Student: The target is methyltransferase-like protein 4 from Hymenoptera: MSILLTHEDGFKEDLFNINSQYLRANQVRKIASEVSLKRDCKKSRKRKRINSPSSSSSIHRQQIQFVQQTLHNIITIAQENGFYTNSISIDYNKQARIASQQFYDDTSYDISEHFIGSNQSNTTIITKIGSNEYVIPENCTFYSYDIRDIHQKLELNCQFDFILMDPPWWNKFIRRNKSFSYKMMHNDELCKIPINNLLSINGIIAIWCTNSAAHFNDIVNVMFPTWGIKFIAKWYWVKVTQSGHVVCDFNYNEGKQPYELLIFGVLCTNQISTIPDNKLLVSVPSAIHSHKPPIAEIIKPYLIEKPNCLEIFARYLLPGWTSWGLEILKFQQLSLYNFQEFSEKKHEIETT

The starting minibinder is: MSREFRDAPPLSPDVQARLDAAVRAGDEAEILKLLFGARRTARDHAIARGLDNFRLRIRTEAKGRTFQILYVIPTNRLLIFDI

A model of the two together, with the target as the first chain:
């Protein structure tokens, strides 16, 4: 089983790269040490009444052990080969959080109108919408609509070879904190998305999943069967700093992990499509909330040539993709990127 | 305008043989070590020719294992994946 190792830059390299000030650094190693030293003071809070061991709890620990050991092997070799930085004297994670907070403070996403947009050229463009400038990749189409409207706005005979989804999982904590601006969906609403009509016969669906056993169960045992999809593979997105340290400690109890899941499925009739199981995608995440790594290059080997690709609940655009999301341009704001100017020298030469 | 990856030279016969043996043995740590070594060799070759990126595709004798390395030198962007 091969292990993927990638460094997150966000987007295509030609003109625009995510500004490295948004990338996480060594803060996790320092924080983990401090938390470990102070945890003894909090042992008095007990909720131990429900502490029956279960097979799901054992499977959960086995999953964590697999990820942790596999990551250790990757990171050790990558560090020996100079892939990660050794600079730990500067708290780049704090700088990345400050920059991300400034992004949210300075660039509120207030596009409330529903729209369809596209860039049908072979050139990335910069466009102004409202108070902000946005980077629009080549050959893309995007729908700024609620996914509940997909029956009305997208031809259901449109079939995709790859569908990517990042569901807005319902969460009791977020529901109690009404300061959050985005909408959440329950499983029964997600099940109404017409995946069975949108996915081509040999197509692959991928769904971002938390490390919650409940969310994994909802995908594999509720949503997939409702769509006529069978589960085929699970990947682990492991978040590390620029120095190669996990963004938080592994937690063998219930709690936060330094990884999320990417869950793959195909139509039950699909006998051809394969995705290797149990791969790690190791990357340096941005500190920008909900900014998933782009996987387009990584999944290409498993797709047909020139695939039709759809992202649902999209918050950034990809070249050549169709994207659907209420906040479709959220991470297309120009301030997230280093812009490289086009050279005007060739034009001047032609005028002489 | 768009970045095209330049094909790197194939592995030396000795490195190829070691990779084939590591794949046959299921030694994932040795595979990854050899792929990082291949990246370094391909990087040095690209720099000597004034290139700023490369693609290296490596087929092994063992079924179902083909590796690809995409590397952009100025930005240190690396993708290593099993096809």
């Amino acid at each position: 089983m091969s292990i993927l190792l990638t460094h997150e830059d966000g987007f295509k390299e030609d003109l625009f790269n995510i500004n490295s000030q948004y990338l996480r650094a060594n803060q996790v190693r320092k924080i983990a040490s401090e938390v470990s030293l102070k945890r003894d003071c909090k042992k008095s809070r007990k909720r131990k009444r429900i502490n029956s061991p279960s097979s799901s709890s054992s499977i959960h620990r086995q999953q964590i052990q697999f990820v942790q050991q596999t990551l250790h092997n990757i990171i050790t070799i990558a560090q020996e080969n100079g892939f990660y930085t050794n600079s730990i004297s500067i708290d780049y994670n704090k700088q990345a959080r400050i920059a991300s907070q400034q992004f949210y403070d300075d660039t509120s996403y207030d596009i409330s109108e529903h729209f369809i947009g596209s860039n049908q050229s072979n050139t990335t463009i910069i466009t102004k919408i409202g108070s902000n400038e946005y980077v629009i990749p080549e050959n893309c189409t995007f729908y700024s609509y609620d996914i509940r409207d997909i029956h009305q706005k997208l031809e259901l005979n449109c079939q995709f070879d790859f569908i990517l989804m990042d569901p807005p999982w319902w969460n009791k904590f977020i529901r109690r904190n009404k300061s959050f601006s985005y909408k959440m969906m329950h499983n029964d609403e997600l099940c109404k998305i017409p995946i069975n009509n949108l996915l081509s016969i040999n197509g692959i669906i991928a769904i971002w999943c938390t490390n919650s056993a409940a969310h994994f169960n909802d995908i594999v045992n509720v949503m997939f069967p409702t769509w006529g999809i069978k589960f085929i593979a699970k990947w682990y997105w492991v978040k590390v700093t620029q120095s190669g340290h996990v963004v938080c400690d592994f937690n063998y109890n219930e709690g936060k992990q330094p990884y999320e899941l990417l869950i793959f499925g195909v139509l039950c009739t699909n006998q051809i499509s394969t995705i290797p199981d149990n791969k790690l995608l190791v990357s340096v995440p941005s500190a920008i909330h909900s900014h998933k790594p782009p996987i387009a290059e990584i999944i290409k080997p498993y797709l047909i040539e020139k695939p039709n690709c759809l992202e649902i609940f999209a918050r950034y655009l990809l070249p050549g993709w169709t994207s659907w999301g209420l906040e479709i341009l959220k991470f297309q704001q120009l301030s997230l990127y280093n812009f490289q100017e086009f050279s005007e020298k060739k034009h001047e030469i032609e005028t002489t | 305008m768009s970045r095209e990856f330049r094909d790197a030279p194939p592995l030396s016969p000795d490195v190829q043989a070691r990779l084939d043996a590591a794949v046959r043995a299921g030694d994932e740590a040795e595979i990854l070590k050899l792929l990082f070594g291949a990246r370094r060799t391909a990087r040095d070759h690209a720099i000597a020719r004034g290139l700023d990126n490369f693609r290296l595709r490596i087929r092994t004798e063992a079924k179902g294992r083909t590796f690809q390395i995409l590397y952009v030198i100025p930005t240190n962007r690396l993708l290593i994946f099993d096809i």

All structures and binding effects here come from computation rather than measurement. What does the binder swap R to N at position 65 do?

Tutor: It comes out about level with the start, which remains the parent sequence. Binder R65 sits in a loop and only grazes target M1, while N65 makes no lasting contact, so there seems little to lose. Elsewhere, binder L70 picks up target E297 without evident benefit.

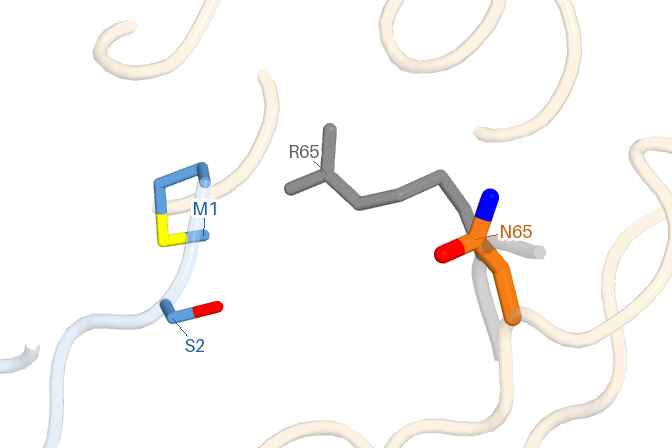
R to N at position 65 near target M1 and S2, with the old side chain gray, the new one orange and target residues blue. In every panel, a dashed line is a polar contact in that particular model; the discussion ignores those that don't recur across predictions.

Student: What about F to K at position 67?

Tutor: That candidate scores far below the parent sequence. F67, in the binder's second strand, has no stable contact with the target, yet with lysine the binder cannot be placed reliably. The ring may support the binder's own fold in a way a charged side chain cannot.

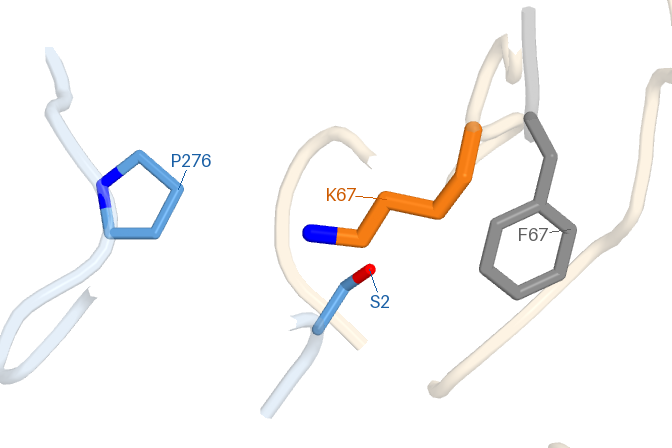
F to K at position 67, overlaid on the parent pose near target S2 and P276.

Student: And S to P at position 2?

Tutor: The prediction is essentially unchanged. Serine in this binder loop has no regular partner, and proline just brushes target E13. Binder R77 stops resting against target D9, at no apparent cost.

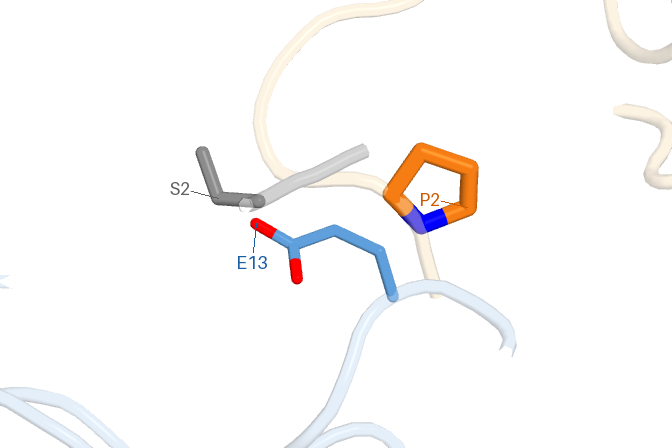
S to P at position 2, shown in the candidate's pose near target E13.

Student: How does F to R at position 5 fare?

Tutor: It comes out behind in the prediction, with an uncertain binding position. Binder F5 lies in a loop with no consistent hold on the target, so the contacts do not explain the drop.

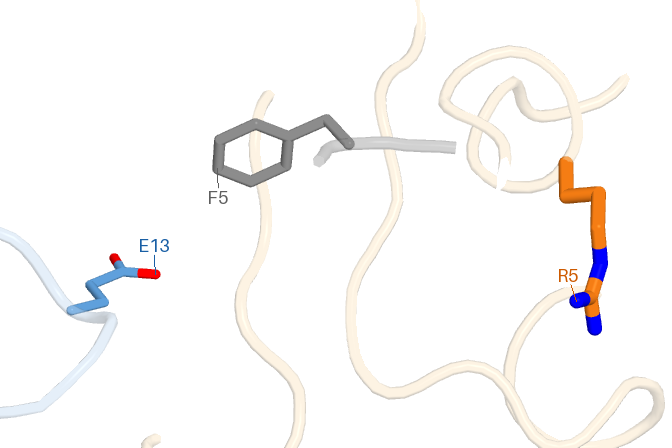
F to R at position 5, overlaid on the parent pose near target E13.

Student: Suppose F to N at position 36 comes with F to Q at position 67.

Tutor: The pair falls far behind, and no dependable complex emerges. From the binder's second helix, F36 nestles among target L5, I77, A78, N81 and F83. A small, polar asparagine probably covers that largely hydrophobic patch poorly. But position 67 is also sensitive to change, so neither swap can take the blame alone.

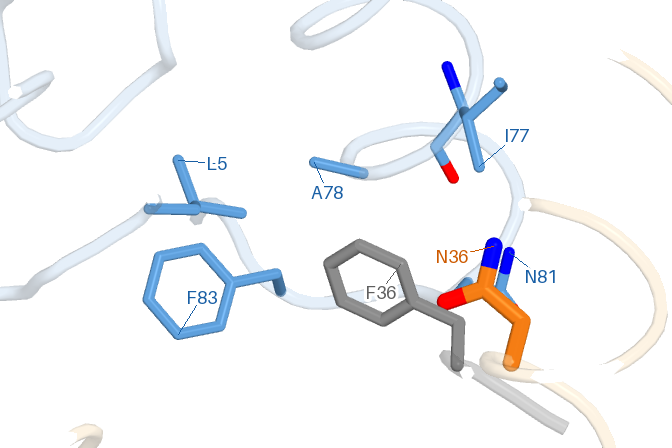
F to N at position 36, overlaid on the parent pose near target L5, I77, A78, N81 and F83.

Student: What happens with L to G at position 78?

Tutor: It scores below the parent sequence. L78, in the binder's third strand, leans on target F83, and with glycine the docking becomes unclear. Glycine removes the hydrophobic side chain and tends to loosen strands, and either effect could matter.

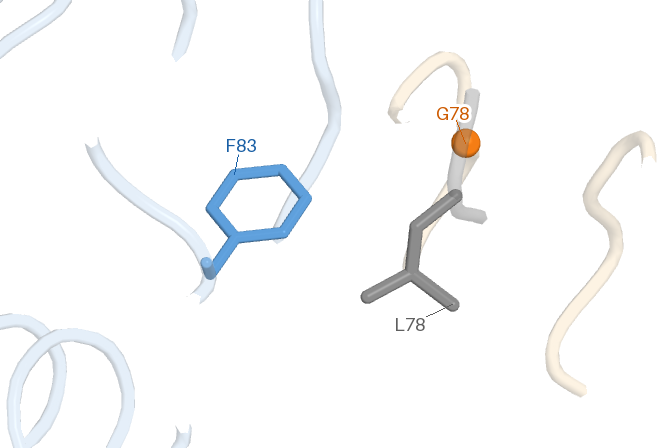
L to G at position 78, overlaid on the parent pose near target F83.

Student: And L to I at position 78?

Tutor: This one roughly ties, so leucine stays. Isoleucine still meets target F83, although binder R77 loses its packing against target D9. Taken with glycine, that suggests the position needs hydrophobic bulk but tolerates a different shape.

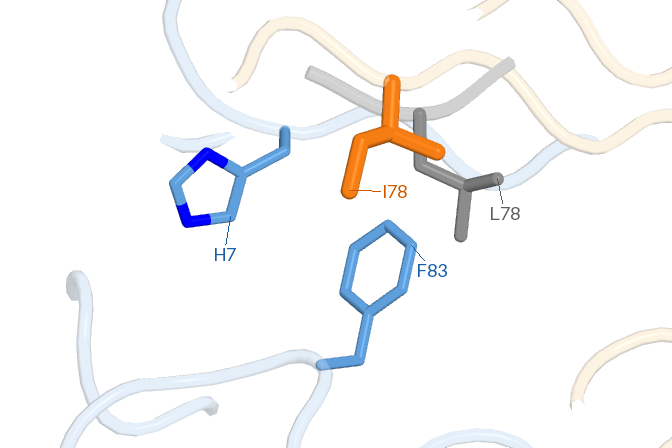
L to I at position 78 beside target H7 and F83.

Student: What does M to H at position 1 do?

Tutor: The candidate comes out behind, and its placement is unreliable. The binder's M1 has no persistent target contact, so the interface offers no clear reason.

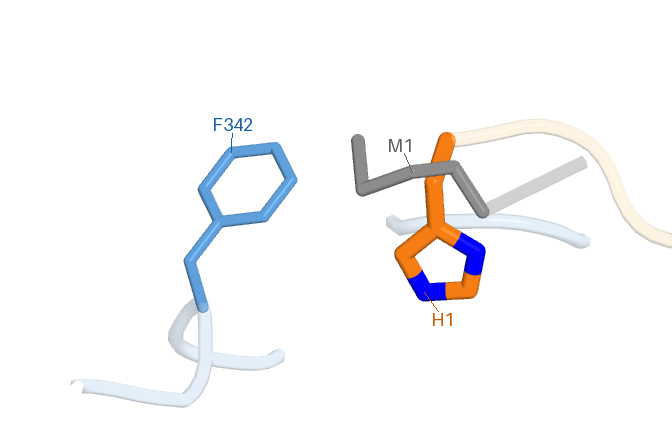
M to H at position 1, overlaid on the parent pose near target F342.

Student: How about S to N at position 2?

Tutor: It scores about the same as the parent sequence. Unlike serine, binder N2 touches target E138 and hydrogen-bonds to it through its own backbone. The binder also shifts, and its R77 no longer lies against target D9. An added contact need not improve predicted binding.

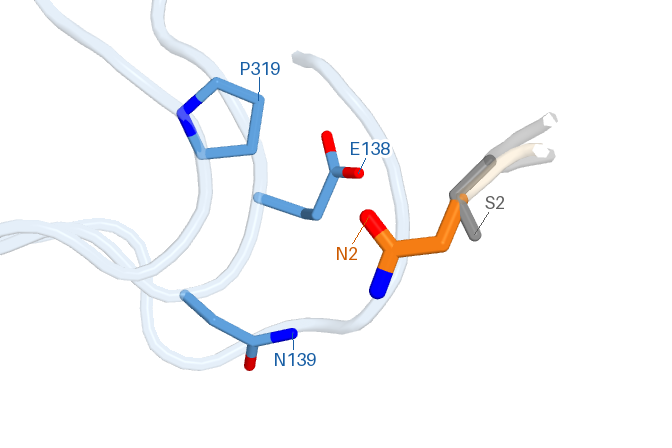
S to N at position 2, shown in the candidate's pose near target E138, N139 and P319.

Student: What of M to L at position 1 together with E to R at position 28?

Tutor: They score far below the parent sequence, without a trustworthy binding arrangement. E28, in the binder's second helix, sits against target M1 and hydrogen-bonds to its backbone. A longer, oppositely charged arginine could disrupt that. Still, histidine alone at binder position 1 does harm, so the leucine may contribute too.

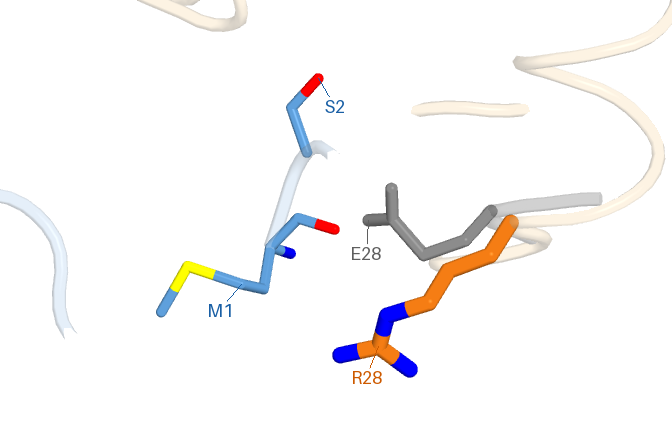
E to R at position 28, overlaid on the parent pose near target M1 and S2.

Student: And N to F at position 76 with I to V at position 80?

Tutor: That candidate lands far behind, its position on the target unresolved. In the binder's third strand, N76 hydrogen-bonds to the backbone of target F83, and I80 pairs backbone to backbone with target L5. A phenylalanine side chain cannot make the first bond, whereas valine could keep the second. That points toward position 76, but neither swap appears alone.

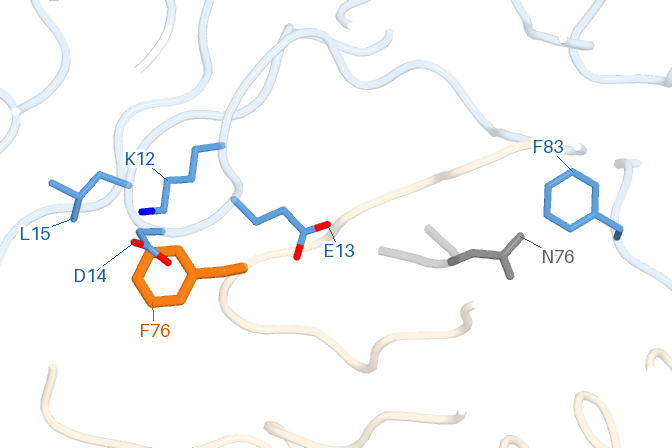
N to F at position 76, overlaid on the parent pose near target E13, L15 and F83.

Student: What follows from F to Q at position 81?

Tutor: It comes out far ahead in the prediction and becomes the parent sequence. Binder F81, in the third strand, rests on target P301, whereas Q81 hydrogen-bonds to the backbone of target I298. The amide plausibly satisfies a polar group that the ring cannot. Binder F5 and V72 also gain contact with target F11, so the benefit may extend beyond one bond.

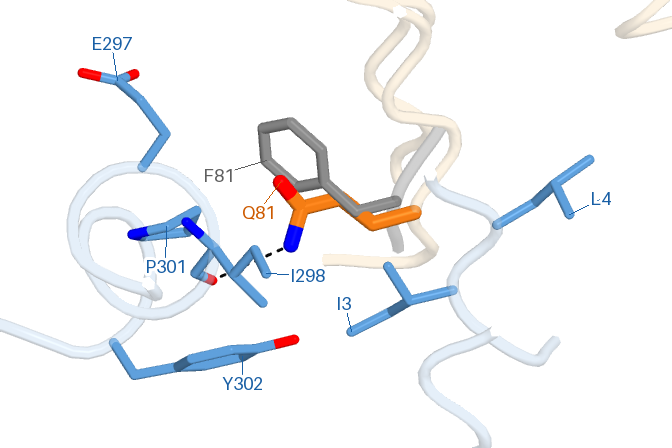
F to Q at position 81 near target I298, P301 and Y302.

Student: With Q81 in place, what does R to Q at position 77 do?

Tutor: It makes little difference. In this parent sequence, binder R77 lies against target F11 and hydrogen-bonds to target N17 and the backbone of G10. Glutamine keeps only the F11 contact, while neighboring binder L78 gains a backbone bond with target L5, which may compensate.

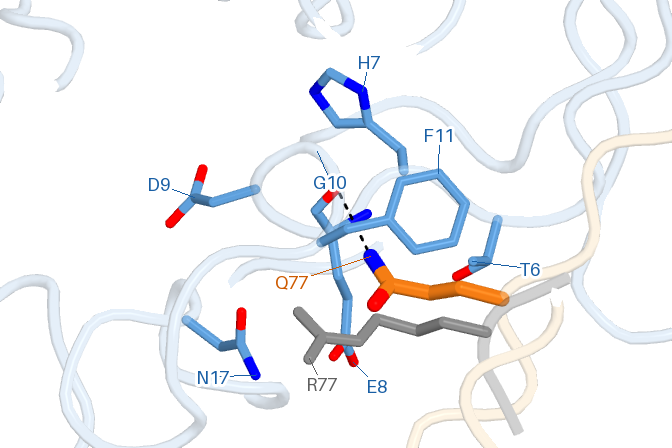
R to Q at position 77 near target G10, F11 and N17.

Student: And R to A at position 77?

Tutor: Again the result is about even, so arginine stays. Alanine gives up those hydrogen bonds but fits against target G10 and F11. Binder T75 gains a bond to the backbone of target G10, binder L78 pairs with target L5, and binder L79 loses touch with target E297. The long, charged side chain appears dispensable, perhaps because its neighbors adjust.

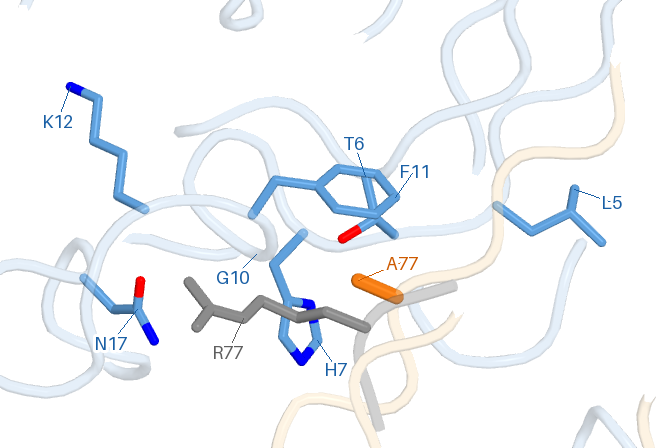
R to A at position 77 near target G10, F11 and N17.

Student: How does R to W at position 39 compare?

Tutor: It scores above the parent sequence and is carried forward. From the binder's second helix, R39 only skims target N81 and F83, while W39 settles against both. The broad ring probably covers this surface better, even though binder R40 loses its hydrogen bond to target N81.

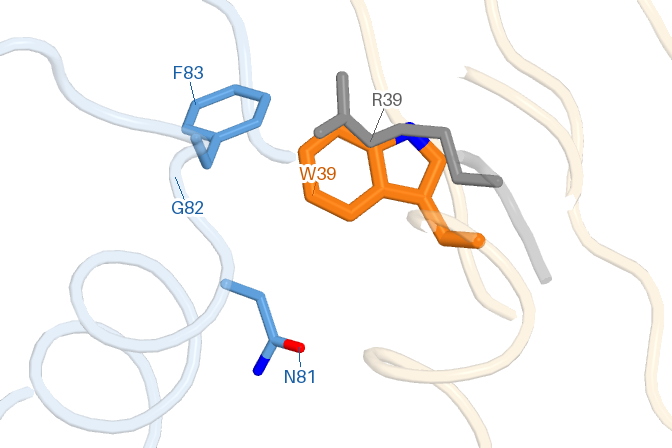
R to W at position 39 beside target N81, G82 and F83.

Student: What about F to Y at position 5 plus A to L at position 29?

Tutor: Together they come out ahead, and both are kept. Binder position 5 makes only glancing contact with target E297 with either ring. In the second helix, L29 reaches target N73, where A29 has no steady partner. Binder R40 also regains its bond to target N81, and binder R77 forms a salt bridge with target E13. Leucine's longer reach is a plausible cause, but no candidate separates the swaps.

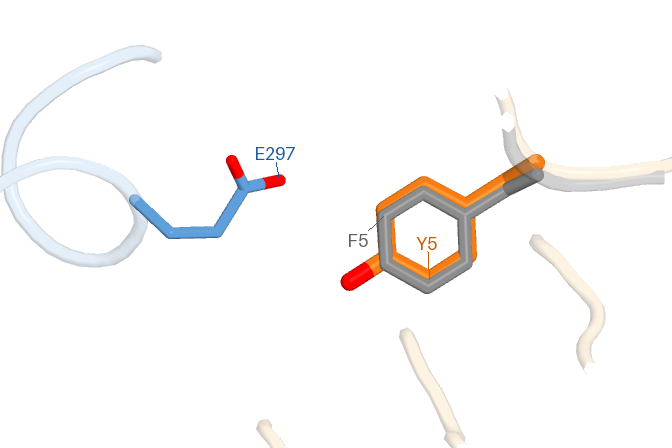
F to Y at position 5 near target E297.

Student: Which candidate is best overall?

Tutor: That one, carrying Y5, L29, W39 and Q81. It scores far above the start and has a confidently predicted interface: MSREYRDAPPLSPDVQARLDAAVRAGDELEILKLLFGAWRTARDHAIARGLDNFRLRIRTEAKGRTFQILYVIPTNRLLIQDI

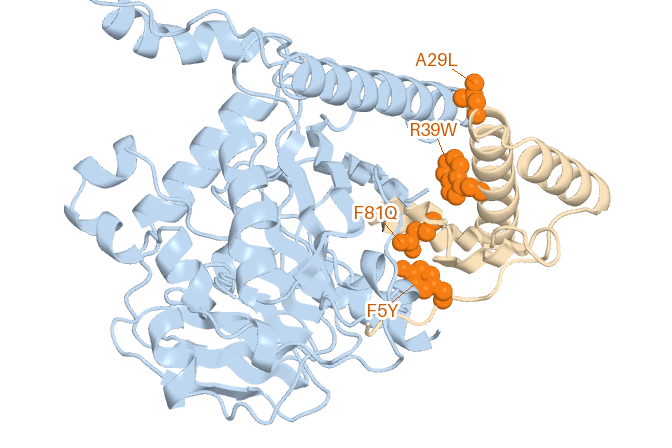
The final complex, with the target pale blue, the binder pale orange and side chains that differ from the start as orange spheres.

Student: So what does this target want from a binder?

Tutor: The predictions favor a helix and a strand working together. On the binder's helix, they favor bulky, largely hydrophobic side chains: L32 against target I74 and I77, F36 against L5, I77 and A78, W39 over N81 through F83, and possibly L29 against N73. Binder R40 and R43 add hydrogen bonds alongside.

On the strand, binder L78, I80 and D82 pair with the backbone of target L5, I3 and M1. The predictions prefer leucine or isoleucine at 78 and glutamine over phenylalanine at 81, and probably a hydrogen-bonding side chain at 76. Binder positions 2, 65 and 77 tolerate the swaps tried.

They disfavor glycine at 78 and, on the weaker evidence of paired swaps, asparagine at 36, arginine at 28 and phenylalanine at 76. They also disfavor lysine at 67, arginine at 5 and histidine at 1, so a position without steady target contact is not necessarily free to change.